# Reading an Antibody Interface Against a Leptospira DUF721 Domain

The target is a DUF721 domain-containing protein from Leptospira.

Target sequence: MKKIEIGELFKSLEKLGFDQNEIFSTQTIKIIQRDWKEIVGDFFGDQSYPAELKENRLIVMCKHSLISQEMEFQKMAILQKLTDKKLPTTISKIVLKTGIVPNSKRTSS

Starting antibody, heavy-chain and light-chain variable domains: VH: QVQLVQSGGGVVQPRRSLRLSCAASGFTLSKYSMHWVRQAPGKGLEWVAVIMYLGNNKYYADSVKGRFTVSRDNSKNTLYLQMNSLRAEDTSVYYCARLGLGYDDGGEGIFAFLTWGQGTLVTVSS VL: QPVLTQPPSASGSPGQRVTISCSGSSSDFASVYVNWYQQLPGTAPKLLIYSNNNRASGVPDRFSGSKSGTSASLAISGLQSEDEAVYYCAARDSSKRPRDVFGGGTKLTVL

Here is the predicted structure of the unmutated complex.
Amino acid sequence: MKKIEIGELFKSLEKLGFDQNEIFSTQTIKIIQRDWKEIVGDFFGDQSYPAELKENRLIVMCKHSLISQEMEFQKMAILQKLTDKKLPTTISKIVLKTGIVPNSKRTSS
Amino acid sequence: QVQLVQSGGGVVQPRRSLRLSCAASGFTLSKYSMHWVRQAPGKGLEWVAVIMYLGNNKYYADSVKGRFTVSRDNSKNTLYLQMNSLRAEDTSVYYCARLGLGYDDGGEGIFAFLTWGQGTLVTVSS
Amino acid sequence: QPVLTQPPSASGSPGQRVTISCSGSSSDFASVYVNWYQQLPGTAPKLLIYSNNNRASGVPDRFSGSKSGTSASLAISGLQSEDEAVYYCAARDSSKRPRDVFGGGTKLTVL
Repeated sequence: MKKIEIGELFKSLEKLGFDQNEIFSTQTIKIIQRDWKEIVGDFFGDQSYPAELKENRLIVMCKHSLISQEMEFQKMAILQKLTDKKLPTTISKIVLKTGIVPNSKRTSS
Repeated sequence: QVQLVQSGGGVVQPRRSLRLSCAASGFTLSKYSMHWVRQAPGKGLEWVAVIMYLGNNKYYADSVKGRFTVSRDNSKNTLYLQMNSLRAEDTSVYYCARLGLGYDDGGEGIFAFLTWGQGTLVTVSS
Repeated sequence: QPVLTQPPSASGSPGQRVTISCSGSSSDFASVYVNWYQQLPGTAPKLLIYSNNNRASGVPDRFSGSKSGTSASLAISGLQSEDEAVYYCAARDSSKRPRDVFGGGTKLTVL
């Protein structure tokens, strides 16, 4: 029932000129951001943030270079978990960068 | 109490096999990258292997690659090192170690071996 | 692969200050984080210093770590007989494998 409603919404948005792939990418990054700690665990979930999805590449910001170095060796495990979630957009690559990470759940509540 | 208790060492002949065990208590072993480090008699520390905390990714020192396999049994909270085709140069005390992936008091992550097992001697002699 | 070089031995009298050096062979040593471990006779290693200069929990203030471009140092002030041990520096070598590389160890003798 809800999937049928969503399909009708997408058809209406396409008539108004919205790109279906852009809608799927926006939904995908939101799901990944919501579930990030489930995907990478509590420690790395607090030390990194999935900031954006460019095409099929997930851009992950890490607080420190030590975090990105350790996560580099776990990219395939992370990709498998993303595949298992059956996301609207397929993630083919993870790109790790060092930079500012939003504060974890401690500040968002 | 966070603790690693090792077992399974002994004296074996060359080209034989041996399995080492490392039982964890006070923490969930599968949430941490677990390492093996060895020390030949009178020598320094040498990194041997790791099983990563996400999935089953495993890495080995060149000196043991193809002969040793690291694994874990989450239902027993136990880490293993299967050592095949043993050589005299594999004679060592073997330690299991947990990589400390936590916060210090200042919120900085710790990337060092905070917890070590007591060590298990493996002697390979003809 | 990075090689960490330590002097094989060091010595000092009770109350003195001793430093133990650790130098790296690779050009990227300046960006490497160094840990220090103490190994008392017949025991497993124990973490003293992590991330260049942070003392592990329960480690006395007389142990300190520092690092500059080509080397790292462990300093022990107020030397005590119980400090007689082998000291290892280690560095995370995450460029090729998620491993630590250990120095050869420095045997500290308290005179």

All structures and all effects of mutations described here are computed, not measured in an experiment; residues are numbered sequentially along each chain.

## The heavy-chain loops

Problem: Heavy-chain residue 101 sits in CDR-H3. What happens if its greasy leucine becomes a larger, aromatic tyrosine, L101Y?

Solution: L101Y is predicted to boost binding, and it joins the baseline. Leu101 packs against target Phe43 and Phe44, and Tyr101 keeps both contacts. Heavy-chain Phe111 also gains packing on Phe44, while heavy-chain Leu54 loses its packing on Val40 and its backbone hydrogen bond to Gln74. The likely benefit is a broader aromatic surface against two phenylalanines.

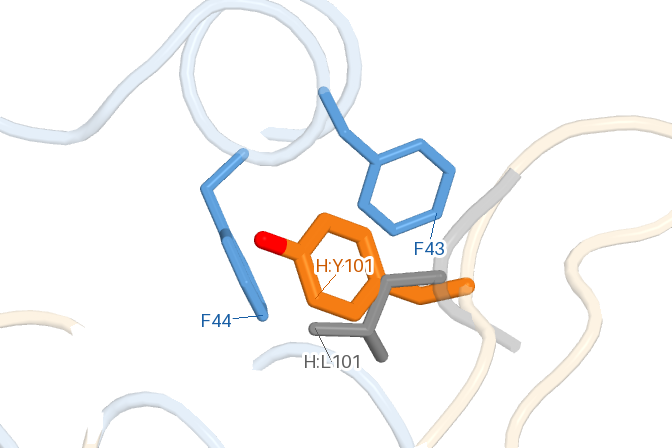
Heavy-chain L101Y beside target Phe43 and Phe44, with the old side chain in gray, the new one in orange and the target's residues in blue. Each close-up shows one of several predicted models, with close polar atoms joined by dashes; only those that persist from model to model count as bonds in the text.

Problem: In CDR-H2, heavy-chain residue 55 is a glycine, with no side chain. Can the loop take a bulky, greasy isoleucine there, G55I?

Solution: Predicted affinity decreases sharply, so the baseline keeps Gly55. The glycine only grazes target Ala77, whereas Ile55 packs against it. Neighbouring Leu54 loses its packing on target Lys81. One more greasy contact evidently does not pay for itself in the model; the added bulk may crowd this part of the interface.

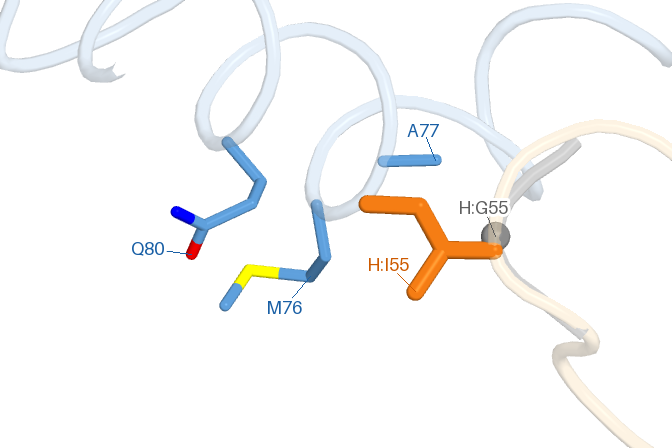
Heavy-chain G55I near target Met76, Ala77 and Gln80.

Problem: Return to heavy-chain residue 101, now tyrosine. Would a long, positively charged arginine serve as well, Y101R?

Solution: Y101R is predicted to be very harmful, and Tyr101 stays. The tyrosine packs on target Phe43 and Phe44; with arginine, the model offers no binding pose reliable enough to read contacts from. A plausible reason is that a charged, non-aromatic side chain is a poor match for two phenylalanines.

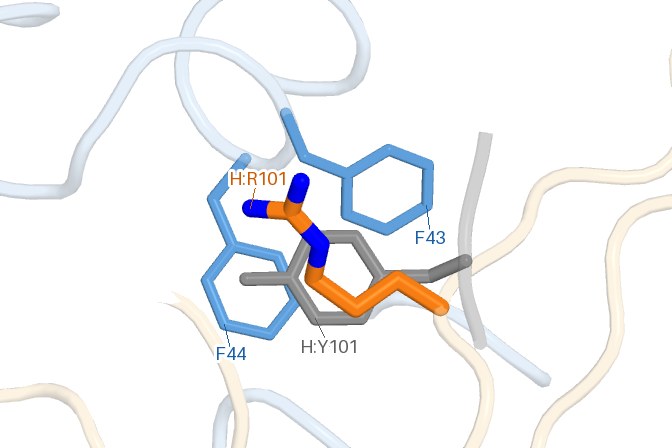
Heavy-chain Y101R beside target Phe43 and Phe44.

Problem: Heavy-chain residue 99 lies near the start of CDR-H3. Does exchanging leucine for the larger, aromatic phenylalanine, L99F, matter?

Solution: Computed binding is essentially unchanged, and the baseline keeps Leu99. That leucine makes only marginal contact with target Glu70, and Phe99 makes no lasting contact at all. Nearby Tyr101 gains both packing and a hydrogen bond to Glu70, yet no overall gain follows, and the contacts do not explain why.

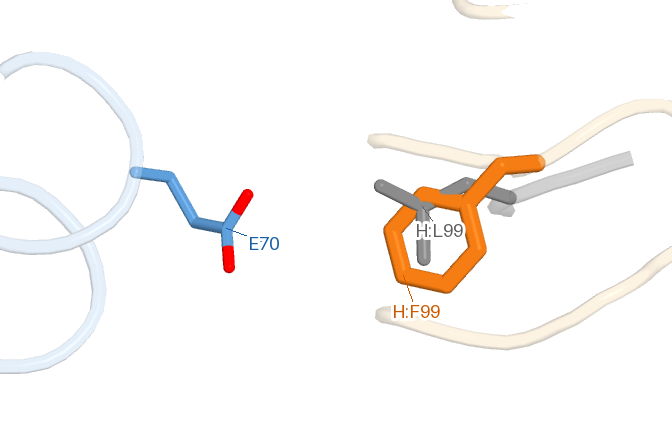
Heavy-chain L99F near target Glu70.

Problem: Heavy-chain residue 103, also in CDR-H3, is a tyrosine. What if glutamine replaces it, keeping polarity but giving up the ring, Y103Q?

Solution: The mutation is predicted to be harmless but no improvement, so Tyr103 remains. Tyr103 packs on target Phe43 and Gln47 and hydrogen-bonds to Gln47; Gln103 holds none of these contacts steadily. Elsewhere, the backbones of heavy-chain Leu54 and Gly107 gain hydrogen bonds to target Gln74 and Gln47, respectively. These may offset the loss.

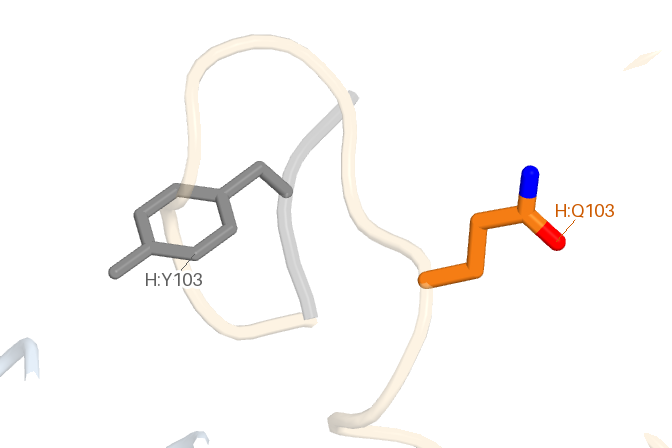
Heavy-chain Y103Q, with the old binder laid onto the new pose and no target residue close enough to be drawn.

## The heavy-chain and light-chain loops together

Problem: Four mutations now arrive at once: heavy-chain N57Q in CDR-H2 and I110F in CDR-H3, with light-chain V32S in CDR-L1 and S94F in CDR-L3. How does the combination fare?

Solution: Predicted binding is stronger, and all four enter the baseline. The clearest local change is at light-chain residue 94: Ser94 packs only on target Gln69, while Phe94 reaches Leu66, Gln69, Glu70 and Phe73. Gln57 and Phe110 make only marginal contacts, and residue 32 makes none before or after. The larger aromatic surface at 94 may help, but this round cannot divide the credit.

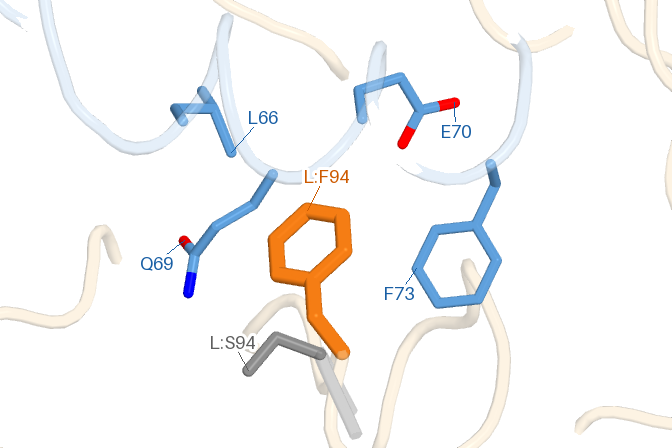
Light-chain S94F among target Leu66, Gln69, Glu70 and Phe73.

Problem: Heavy-chain residue 109 is a glycine in CDR-H3. Can it carry a compact, greasy valine, G109V?

Solution: Predicted affinity falls steeply, and Gly109 stays. Its backbone hydrogen-bonds to target Gln47 and His64. Val109 loses both bonds and instead packs on Phe43 and Ile67. Other heavy-chain contacts shift too: Tyr103 bonds to Gln47 but lets go of Asp46 and Phe43. The side chain's bulk may be what displaces the glycine's backbone contacts.

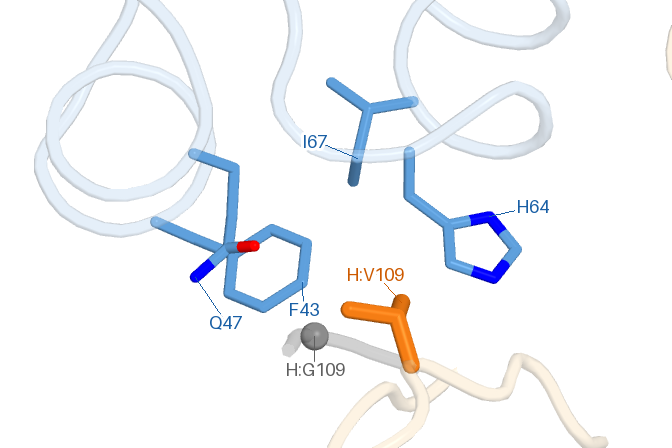
Heavy-chain G109V near target Phe43, Gln47, His64 and Ile67.

Problem: Heavy-chain residue 104 in CDR-H3 is a negatively charged aspartate. Does the similarly sized but neutral asparagine change anything, D104N?

Solution: Yes: D104N is predicted to be helpful, and it is carried forward. Neither side chain steadily touches the target. Heavy-chain Phe110 gains packing on target His64 and Leu66, while Tyr103 loses its hydrogen bond to Asp46 and its packing on Gln47. Removing a negative charge may help indirectly, but the contacts do not establish this.

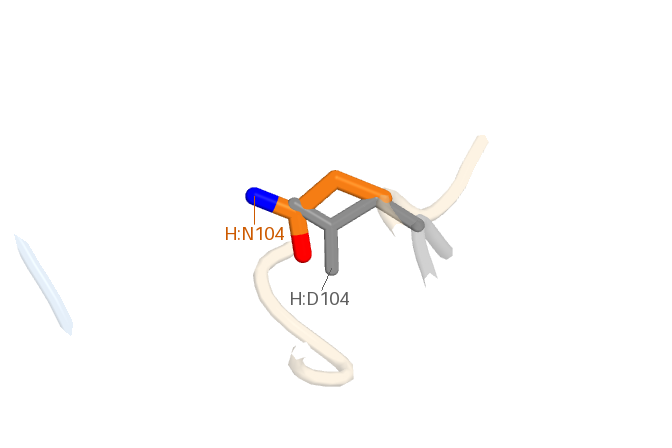
Heavy-chain D104N, with no target residue close enough to be drawn.

Problem: Light-chain residue 92 is a positively charged arginine in CDR-L3. Could the greasy, uncharged leucine take its place, R92L?

Solution: R92L is predicted to diminish binding severely, so Arg92 is kept. The arginine packs on target Leu66 and forms a salt bridge with Glu70. For Leu92, the computed complex is too uncertain to assign contacts. Leucine cannot supply the positive charge that pairs with Glu70, which probably accounts for much of the drop.

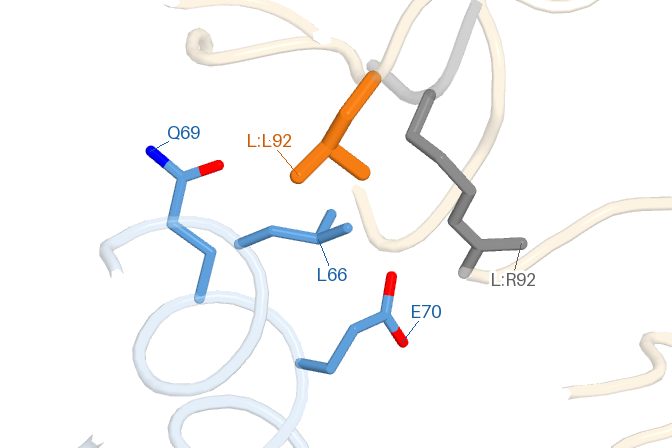
Light-chain R92L near target Leu66, Gln69 and Glu70.

Problem: Consider another set of four: heavy-chain Q57R, G109S and F111S, plus light-chain F94L. Can the interface absorb them together?

Solution: Computed binding goes down by a large margin, and none is adopted. In the baseline, Gly109 makes backbone hydrogen bonds to target Gln47 and His64, Phe111 packs on Phe43, Phe44, Leu66 and Glu70, and Phe94 covers Leu66, Gln69, Glu70 and Phe73. The variant yields no dependable pose. Losing two aromatic rings is a likely contributor, though the blame cannot be assigned to any one mutation.

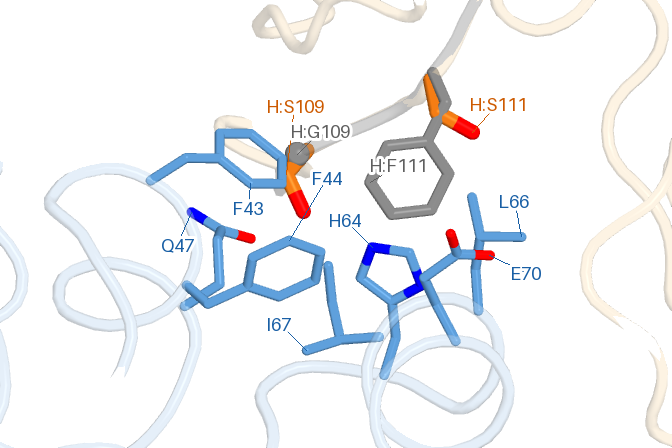
Heavy-chain G109S and F111S, with the variant laid onto the earlier design's pose, near target Phe43, Phe44, Gln47, His64, Leu66, Ile67 and Glu70.

## CDR-H3 and its neighbours

Problem: The baseline now contains Asn104. Does that alter the response to heavy-chain G109V?

Solution: It does not: the mutation is again predicted to be strongly harmful, and Gly109 remains. Val109 once more trades backbone hydrogen bonds to target Gln47 and His64 for packing on Phe43 and Ile67. Gly107 also loses its backbone bonds to Gln47 and Lys63, and Glu108 its packing on His64. Side-chain bulk at 109 again seems the likeliest cause.

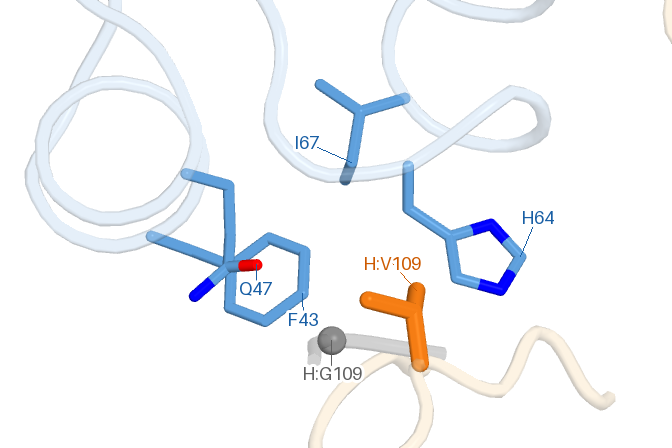
Heavy-chain G109V, on the baseline with Asn104, near target Phe43, Gln47, His64 and Ile67.

Problem: Heavy-chain residue 54 is a leucine in CDR-H2. What if its side chain is removed altogether, L54G?

Solution: Predicted binding is far weaker, and Leu54 stays. Its backbone hydrogen bond to target Gln74 disappears, and Gly54 makes no steady contact. Phe111 gains packing on Ile67, without rescuing the result. Glycine still has a backbone, so the missing side chain may matter by helping to position the loop.

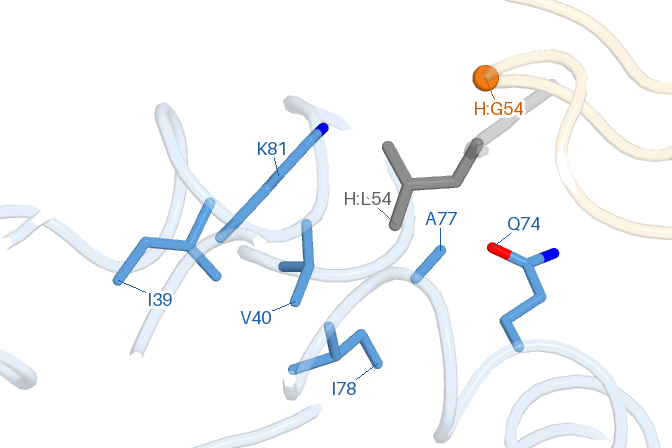
Heavy-chain L54G near target Ile39, Val40, Gln74, Ala77, Ile78 and Lys81.

Problem: Next come heavy-chain Y101L, Y103W and G109F together with light-chain P98I. Will this greasier set fit?

Solution: Predicted affinity decreases greatly, leaving the baseline as it is. There, Tyr101 packs on target Phe43 and Phe44, Tyr103 on Phe43, and light-chain Pro98 on Phe73, while Gly109 bonds through its backbone to Gln47 and His64. No trustworthy pose emerges for the variant. Bulk at 109 is a reasonable suspect, but the mutations are not separated.

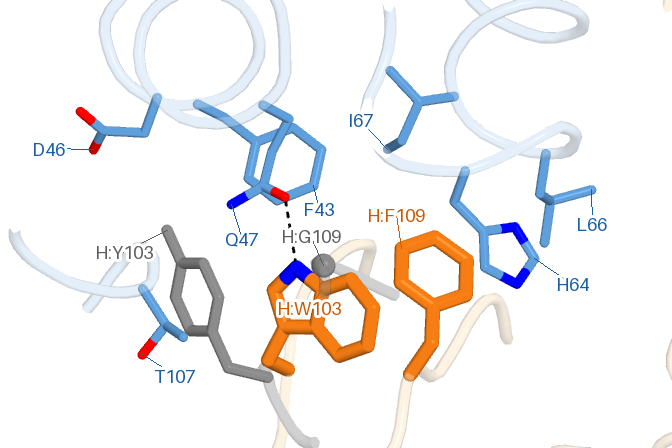
Heavy-chain Y103W and G109F near target Phe43, Asp46, Gln47, His64, Leu66, Ile67 and Thr107.

Problem: What about heavy-chain Y59G, Y101V, G107V and F110G, which remove three aromatic rings and add a side chain at 107?

Solution: The combination is predicted to be highly damaging, and it is set aside. The baseline's Tyr59 packs on target Phe73, Tyr101 on Phe43 and Phe44, and Phe110 on His64 and Leu66; Gly107 makes backbone hydrogen bonds to Gln47 and Lys63. The changed complex cannot be placed with confidence. Loss of aromatic surface probably contributes, in unknown proportion.

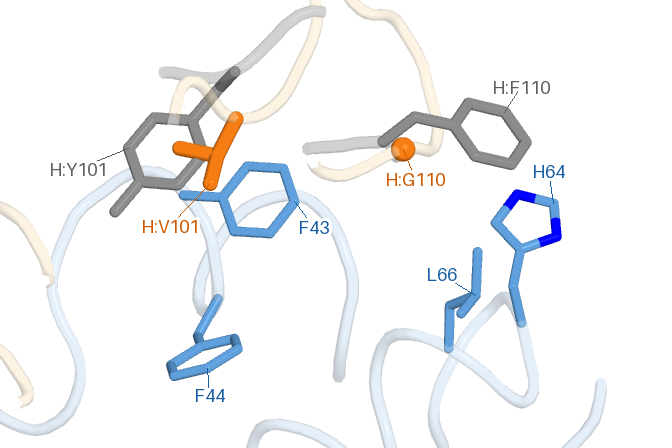
Heavy-chain Y101V and F110G near target Phe43, Phe44, His64 and Leu66.

Problem: Finally, heavy-chain M52I, Y101E and G109S are combined with light-chain K96V. Does the interface tolerate them?

Solution: Computed binding drops heavily, and the baseline stands. Met52 packs on target Gln74, Tyr101 on Phe43 and Phe44, and Gly109 bonds through its backbone to Gln47 and His64; Lys96 only skims Phe73. The variant gives no clear pose. A negative charge at 101 is likely ill-suited to the phenylalanines, but the other changes may share responsibility.

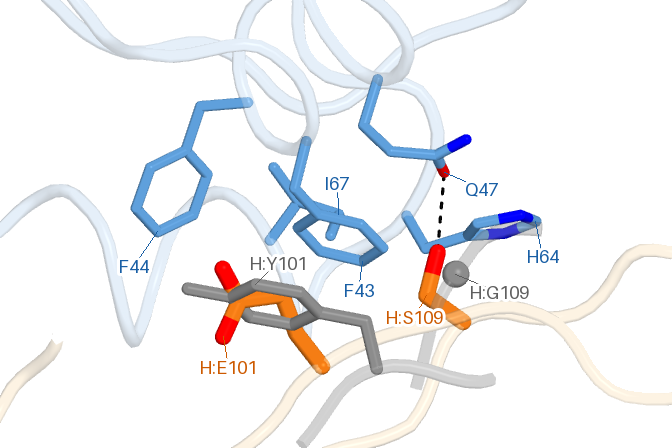
Heavy-chain G109S and Y101E near target Phe43, Phe44, Gln47, His64 and Ile67.

## What this target wants from a binder

The best design is the baseline reached with D104N. It carries heavy-chain L101Y, N57Q, D104N and I110F, and light-chain V32S and S94F. Its predicted binding is far stronger than the starting antibody's, although confidence in the modelled interface is only moderate.

Final design, heavy-chain and light-chain variable domains: VH: QVQLVQSGGGVVQPRRSLRLSCAASGFTLSKYSMHWVRQAPGKGLEWVAVIMYLGNQKYYADSVKGRFTVSRDNSKNTLYLQMNSLRAEDTSVYYCARLGYGYNDGGEGFFAFLTWGQGTLVTVSS VL: QPVLTQPPSASGSPGQRVTISCSGSSSDFASSYVNWYQQLPGTAPKLLIYSNNNRASGVPDRFSGSKSGTSASLAISGLQSEDEAVYYCAARDFSKRPRDVFGGGTKLTVL

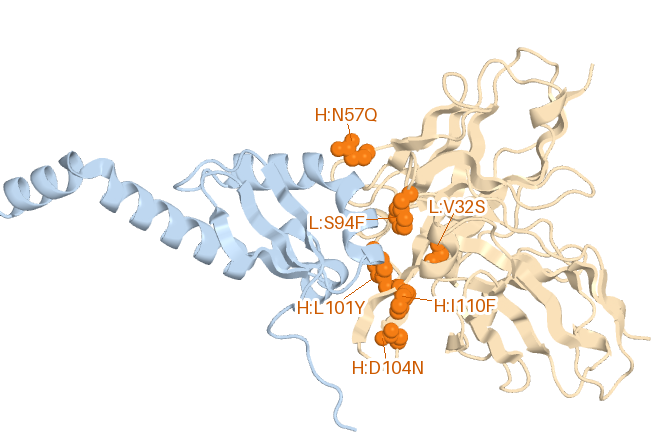
The whole final complex, with the target in pale blue, the binder in pale orange and the side chains that differ from the start as orange spheres.

The predictions favor an aromatic side chain at heavy-chain 101, facing target Phe43 and Phe44: tyrosine improves on leucine, and arginine is strongly disfavored. Heavy-chain Phe111 and Phe110 and light-chain Phe94 extend the greasy, aromatic surface around Leu66, but their individual worth is untested.

At light-chain 92, the predictions favor keeping arginine opposite Glu70; leucine is a poor substitute. In CDR-H2, they favor leucine at 54 and glycine at 55. At heavy-chain 109, they favor glycine, whose backbone meets Gln47 and His64: valine fails twice, while serine and phenylalanine appear only in failed combinations.

Heavy-chain 99 and 103 look more forgiving, since L99F and Y103Q change little on their own. Asparagine is favored over aspartate at 104, for reasons the contacts leave open. Above all, avoid charge against the phenylalanine pair, bulk at the key glycines and loss of the arginine facing Glu70.